Interviewer: The target is a thiamine-binding protein domain-containing protein from Geodermatophilaceae. Its site is mostly helical, rich in alanine and glycine, and includes an adjoining loop. The binder is a nanobody, and numbering runs sequentially along each chain.

Target sequence: MVIAEIQVAPSPPGTPDDPHAYVEAAIGVIQGSGLRCEVGALGTTLEGDADAVWATLRAAHEAMMAAGATGGISHLKVATVARTMDSLTAKFR

Starting nanobody: QLQLVESGGGLVQPGGSLRLSCEASGFIFRFYAMGWYRQAPGKQRELVAFINHIDETKYADSVKGRFTISRDNAKNTVYLQMNSLRPEDTAIYYCAKVQFTVVGGEQRPDAYWGKGTPVTVSS

How should we read the comparisons?

Designer: All the structures and outcomes here come from model predictions, and none from experiment. Each step makes one or more replacements in the binder and is compared with the parent sequence, the best design so far.

Interviewer: Take F31M, in CDR1. The phenylalanine rests against target E62, A63 and A66. What does methionine do?

Designer: It is predicted to bind far worse, and no reliable bound arrangement emerges. A flexible chain probably covers this helical patch less well than the flat ring. F31 stays.

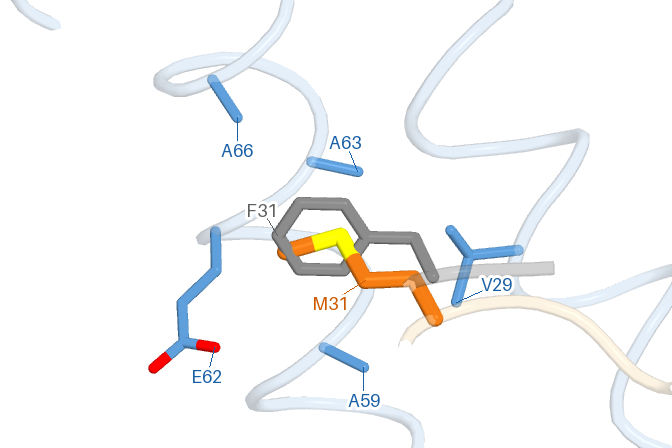
F31M beside target V29, A59, E62, A63 and A66, with the old side chain gray, the new one orange and target residues blue. Dashes in these pictures mark polar contacts in a single prediction; the text follows the consensus of the predictions, so the two can differ.

Interviewer: What about T101V in CDR3, where the threonine only grazes target Q31?

Designer: That is predicted to be neutral. Valine grazes the same residue, suggesting that the hydroxyl contributes little. The parent sequence is unchanged.

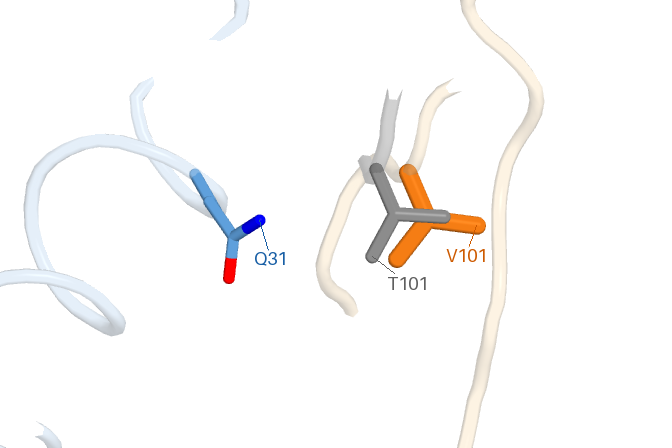
T101V beside target Q31.

Interviewer: Next come Y32N, H53F and Q107R. The tyrosine lies on target G28 and V29 and hydrogen-bonds to the A25 backbone. The histidine touches target S33 and bonds to T56, while the glutamine bonds to the target backbone at L35 and C37.

Designer: Computed binding goes down sharply, leaving no dependable pose. Lost hydrogen bonds are a plausible cause, but the blame cannot be assigned to one replacement.

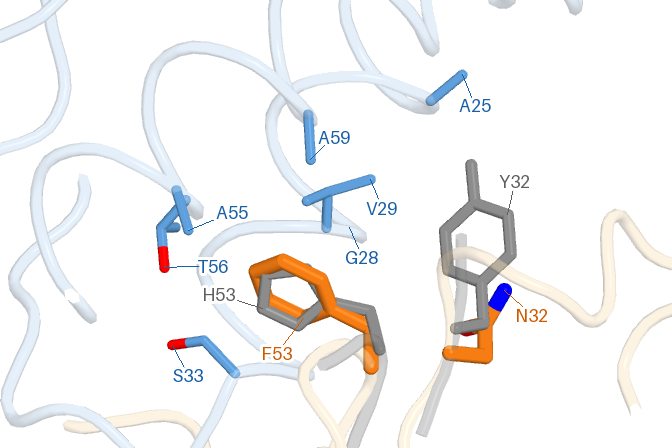
H53F and Y32N among target A25, G28, V29, S33 and T56.

Interviewer: And Y32L with N52T and I54W? Besides those tyrosine contacts, this involves the asparagine's hydrogen bond to the backbone of target S33 and the isoleucine's contact with target A52 and A55.

Designer: The combination comes out far behind in the prediction, and its placement is uncertain. Tryptophan may be too bulky, or the polar contacts may be missed.

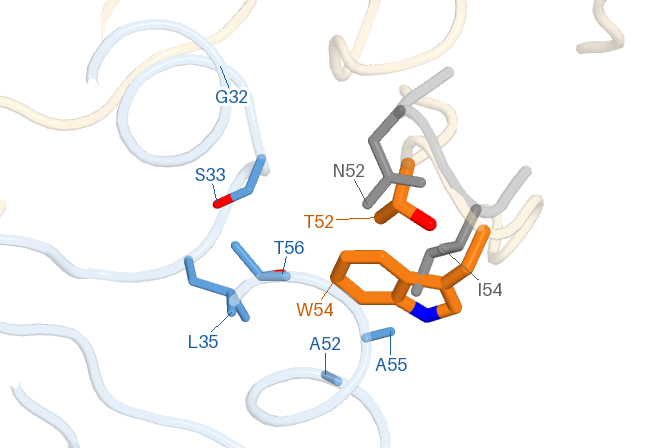
I54W and N52T near target S33, A52, A55 and T56.

Interviewer: Binder R30 only brushes target A66. How does R30L fare?

Designer: It is predicted to be strongly deleterious, with no convincing complex. So light a contact does not explain this, and the arginine is retained.

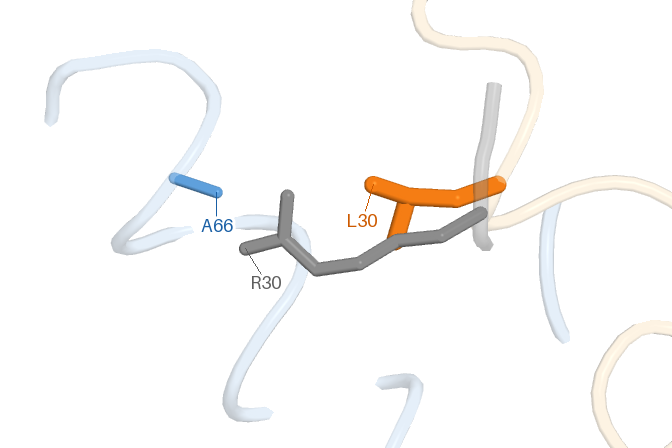
R30L beside target A66.

Interviewer: In CDR3, F100 touches target G34 and shares a backbone-to-backbone hydrogen bond with target Q31. What happens with F100S?

Designer: The variant is predicted to bind worse and has no well-defined pose. Serine has the same backbone groups, so I infer that the phenyl ring matters, perhaps for holding the loop in shape.

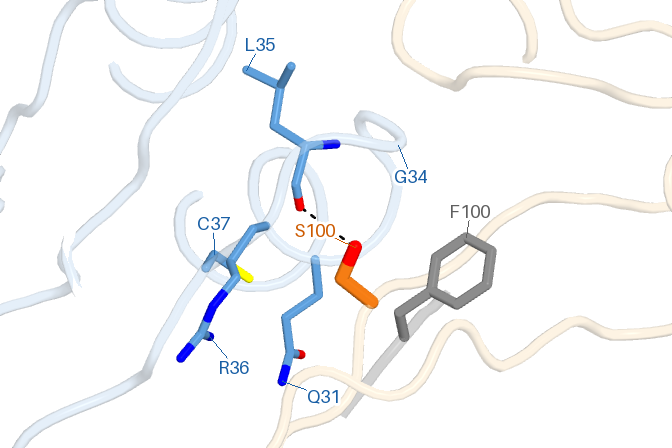
F100S with target Q31, G34, L35, R36 and C37.

Interviewer: Suppose F100I comes with N52S and V102F. The old residues meet target Q31 and G34, S33, and E38, respectively.

Designer: Together they are predicted to diminish binding greatly. No trustworthy new contacts can be read, though reshaping CDR3 while shortening a hydrogen-bonding residue in CDR2 could disturb both loops.

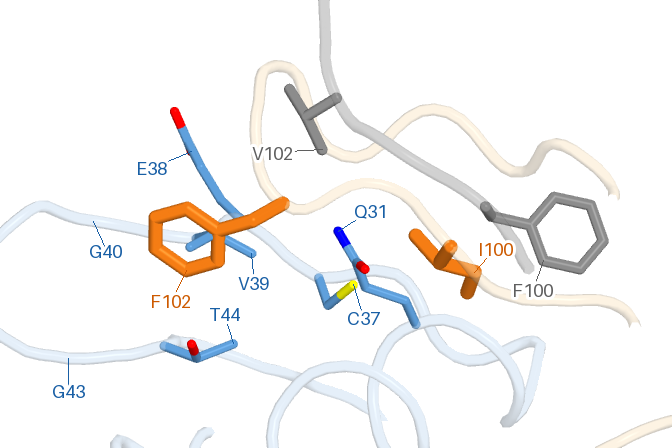
V102F and F100I, overlaid on the earlier design's pose, near target Q31, C37, E38 and V39.

Interviewer: How about F31I, N52S and H53T? These alter the ring on target E62, A63 and A66, and the hydrogen-bond partners of target S33 and T56.

Designer: This step is predicted to bind much worse, without a settled pose. The smaller side chains may fail to reach their partners, though their effects cannot be separated.

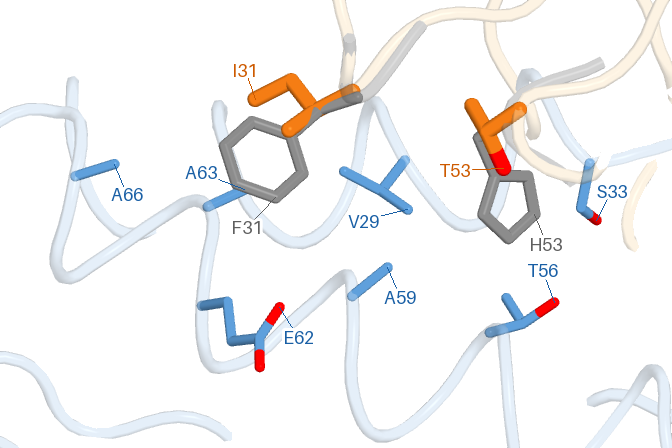
F31I and H53T, overlaid on the earlier design's pose, near target S33, T56, E62, A63 and A66.

Interviewer: Consider I28V, I54L and V98I. The first isoleucine touches target A66, the second target A52 and A55, and the valine skims target G32.

Designer: Computed binding stays about level. Each new residue keeps the same contacts, so these positions seem to tolerate modest aliphatic swaps. The starting design remains the parent sequence.

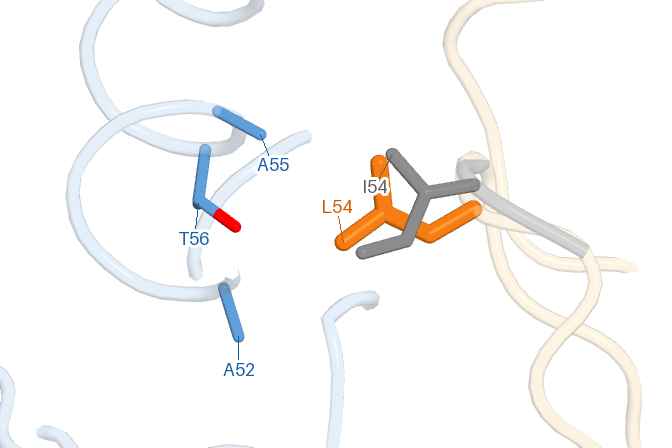
I54L beside target A52, A55 and T56.

Interviewer: Now V98I is combined with H53L and Q99E. The valine skims target G32, the histidine meets target S33 and T56, and the glutamine leans on target Q31.

Designer: This comes out ahead in the prediction and becomes the parent sequence. Binder L53 sits against target A55, while I98 and E99 lightly touch target Q31 and G32. Binder A33 gains a backbone hydrogen bond with target G32 and contact with S33. Binder Y32 reaches target G32 but loses its bond to A25, and binder I28 and F31 ease off target A66. The interface appears to settle differently, with no single replacement earning the credit.

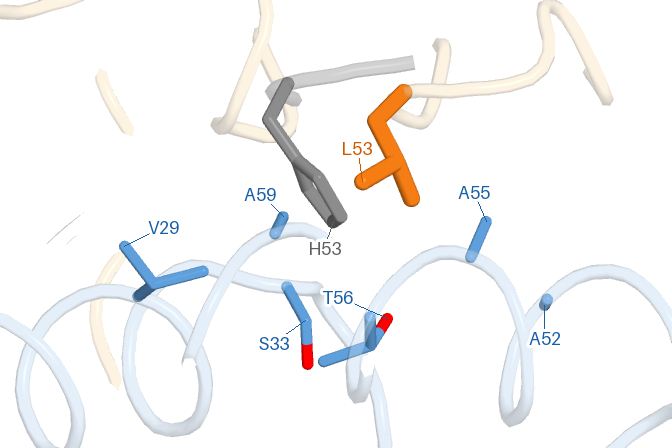
H53L among target V29, S33, A52, A55, T56 and A59.

Interviewer: From there, what of I28P, A33G and L53H? The isoleucine now just brushes target A66, the alanine meets target G32 and S33, and the leucine touches target A55.

Designer: They are predicted to boost binding, and all three carry forward. Proline settles against target A66, glycine keeps the backbone bond to target G32, and histidine recovers target S33 and its bond to T56. Binder Y32 and N52 also regain their bonds to the target backbone, though contacts with target V29, G32 and D51 are lost by binder F31, Y32 and I54, respectively. The restored hydrogen bonds may help, as may a CDR1 reshaped by proline and glycine.

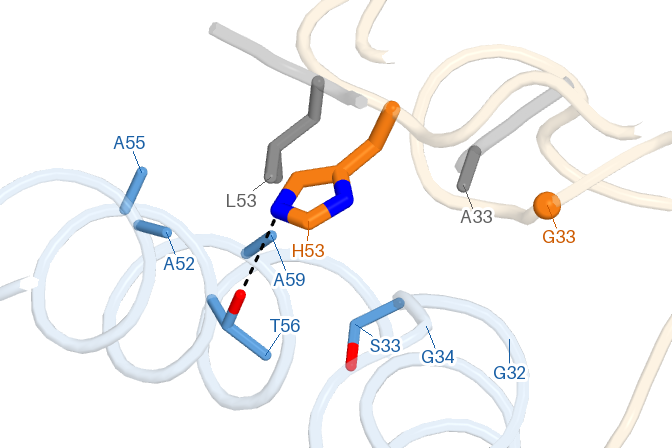
L53H and A33G near target G32, S33, G34, A55 and T56.

Interviewer: Then Y32F, F50W and E99S. The tyrosine bonds to target A25 and covers G28 and V29, the phenylalanine spans target G32 to G34, and the glutamate touches target Q31.

Designer: Computed binding goes down, so the parent sequence stands. Binder F32 keeps the packing but has no hydroxyl for the hydrogen bond. Target G32 loses its contact with binder position 50 and its bond with binder G33. Serine still touches target Q31, and binder P28 gains target A67. The missing hydroxyl or the larger tryptophan could be responsible.

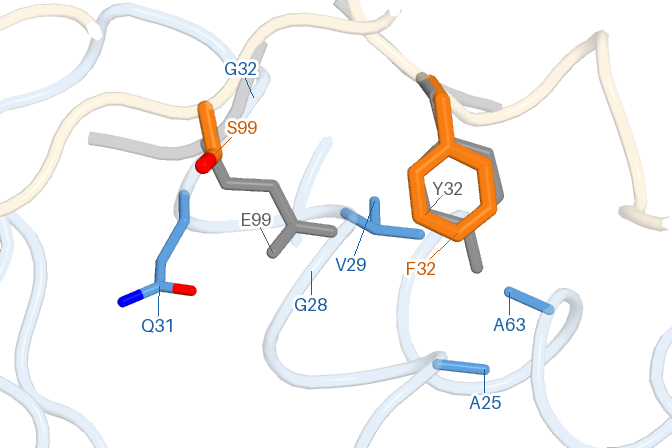
Y32F and E99S with target A25, G28, V29 and Q31.

Interviewer: What do P28F, I54F and V103W do? The proline touches target A66 and the isoleucine target A52, while the valine has no consistent partner.

Designer: They are predicted to be highly deleterious, and the binder cannot be placed with confidence. Three added aromatic side chains may be more than this snug fit allows.

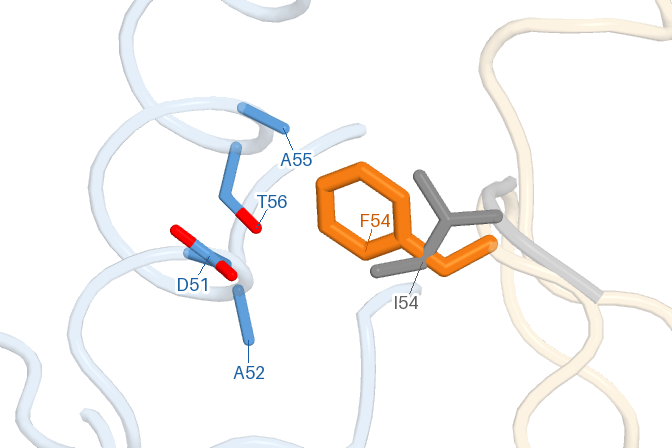
I54F beside target D51, A52, A55 and T56.

Interviewer: And Y32F with F50L and E99A? Again the old residues supply the bond to target A25, the cover over target G32 to G34, and the contact with target Q31.

Designer: That variant falls far behind in the prediction and lacks a clear pose. It shares Y32F with the earlier combination, so the larger drop suggests an added cost from leucine, alanine or both.

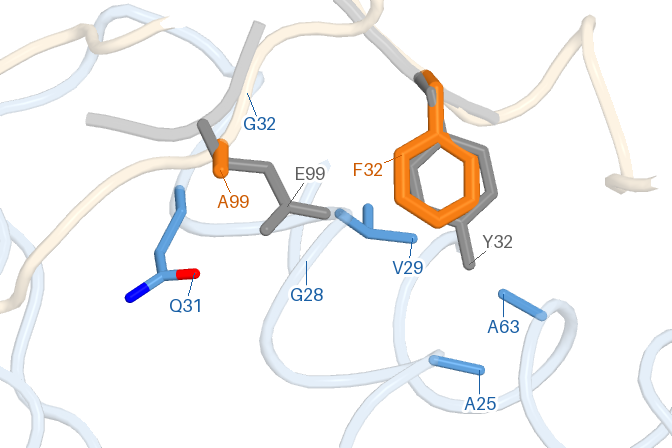
Y32F and E99A, overlaid on the earlier design's pose, near target A25, G28, V29 and Q31.

Interviewer: I98V on its own restores the starting residue. The isoleucine makes only glancing contact with target Q31 and G32.

Designer: It is predicted to bind better, giving a new parent sequence. Valine only skims target G28, Q31 and G32, but binder V103 now meets target R36, and binder R108 hydrogen-bonds to target Q31. Meanwhile binder G33 loses its bond to target G32, E99 its packing against target Q31, and F100 its contact with target G34. The benefit is probably indirect, with the smaller residue letting CDR3 shift.

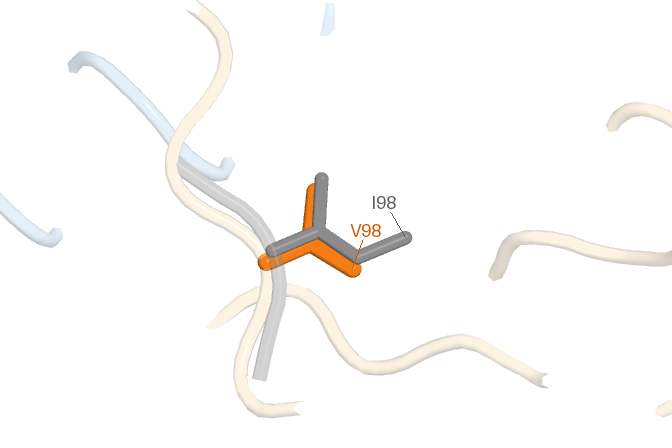
I98V, with no target residue near enough to be drawn.

Interviewer: Binder F100 now contacts the target through its backbone bond with Q31. What about F100L?

Designer: Computed binding goes down steeply. The backbone bond survives, but binder V103 and R108 lose hold of target R36 and Q31. The ring may support the loop shape that positions them.

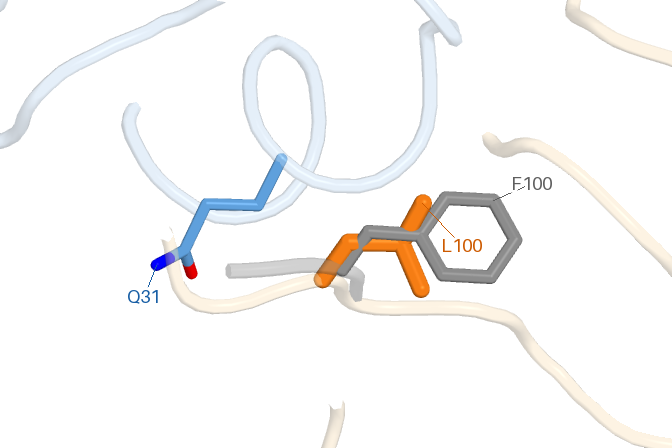
F100L beside target Q31.

Interviewer: Take F31W, V103L and R108L together. The phenylalanine lies on target A59, E62 and A63, the valine meets target R36, and the arginine bonds to target Q31.

Designer: This is predicted to diminish binding severely, with no credible pose. Leucine cannot supply the arginine's hydrogen bond, and tryptophan may crowd the helix, but neither effect is isolated.

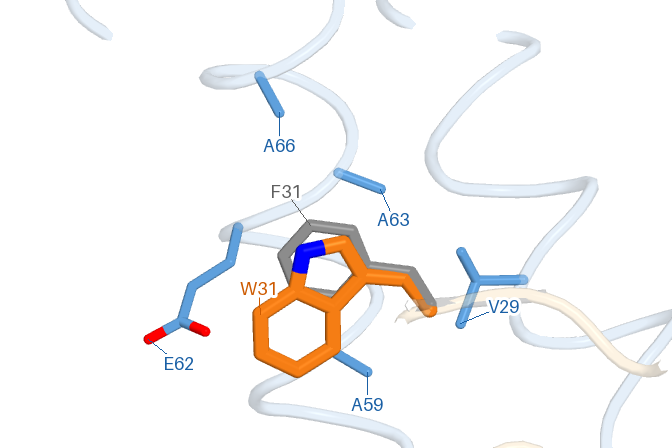
F31W among target V29, A59, E62, A63 and A66.

Interviewer: How does F100Y compare? It adds a hydroxyl to the residue whose backbone pairs with target Q31.

Designer: It comes out far behind in the prediction. That pairing persists and binder G33 regains its bond to target G32, but binder E99 leaves target G28 and R108 loses its bond to target Q31. Even a small addition seems to unsettle CDR3.

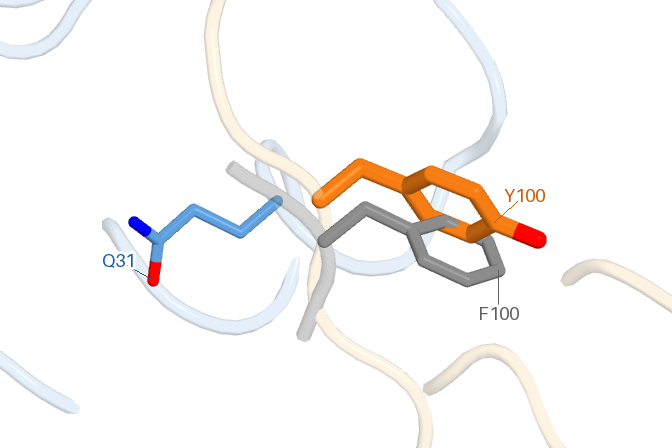
F100Y beside target Q31.

Interviewer: And F100H, putting a smaller, polar ring at that same backbone contact?

Designer: Histidine is predicted to bind much worse. As with leucine, the backbone bond remains while the contacts made by binder V103 and R108 disappear. Being aromatic is apparently not enough, and F100 stays.

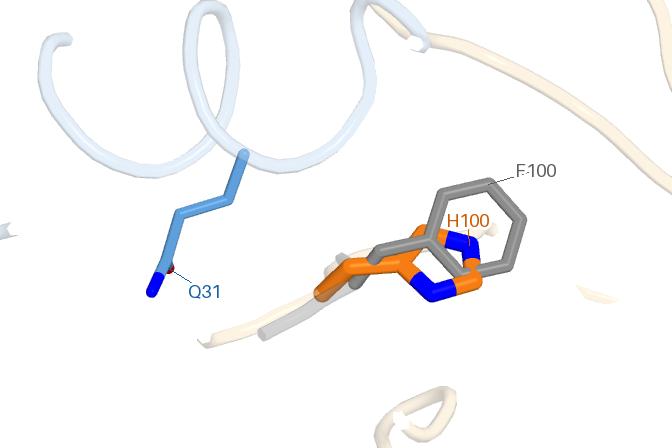
F100H beside target Q31.

Interviewer: Which design is best overall?

Designer: The one produced by the I98V step: QLQLVESGGGLVQPGGSLRLSCEASGFPFRFYGMGWYRQAPGKQRELVAFINHIDETKYADSVKGRFTISRDNAKNTVYLQMNSLRPEDTAIYYCAKVEFTVVGGEQRPDAYWGKGTPVTVSS

It differs from the start by I28P, A33G and Q99E and is predicted to bind far better, with moderate confidence in the modelled interface.

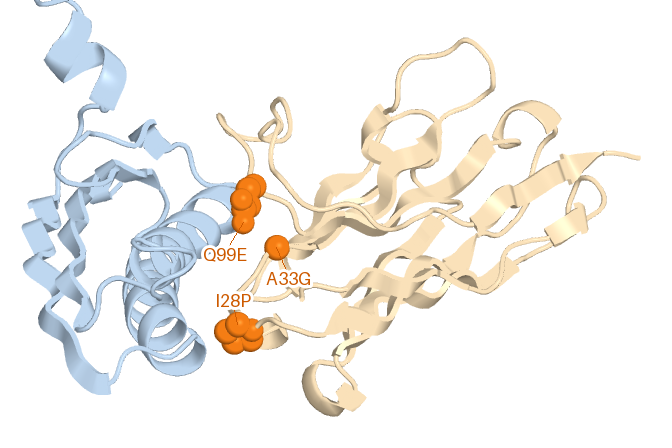
The whole final complex, with the target pale blue, the binder pale orange and side chains that differ from the start as orange spheres.

Interviewer: So what does this target want from a binder?

Designer: The predictions favor aromatic rings over its small residues: binder F31 on target A59, E62 and A63, Y32 on target G28 and V29, and F50 on target G32 to G34. They also favor hydrogen bonds from binder Y32, N52, H53 and R108 to target A25, S33, T56 and Q31, respectively. Compact residues suit binder positions 28, 33 and 54, and glutamate fits at 99, though much of this evidence comes from combined replacements.

Single replacements give the clearest guidance for the binder: keep R30, F31 and F100, and prefer valine at 98 in this setting, where V103 reaches target R36. The predictions disfavor combinations that add bulky aromatics at 28 or 54 or strip away hydrogen-bonding groups. They also caution against assuming that a side chain is free to change because it hardly touches the target.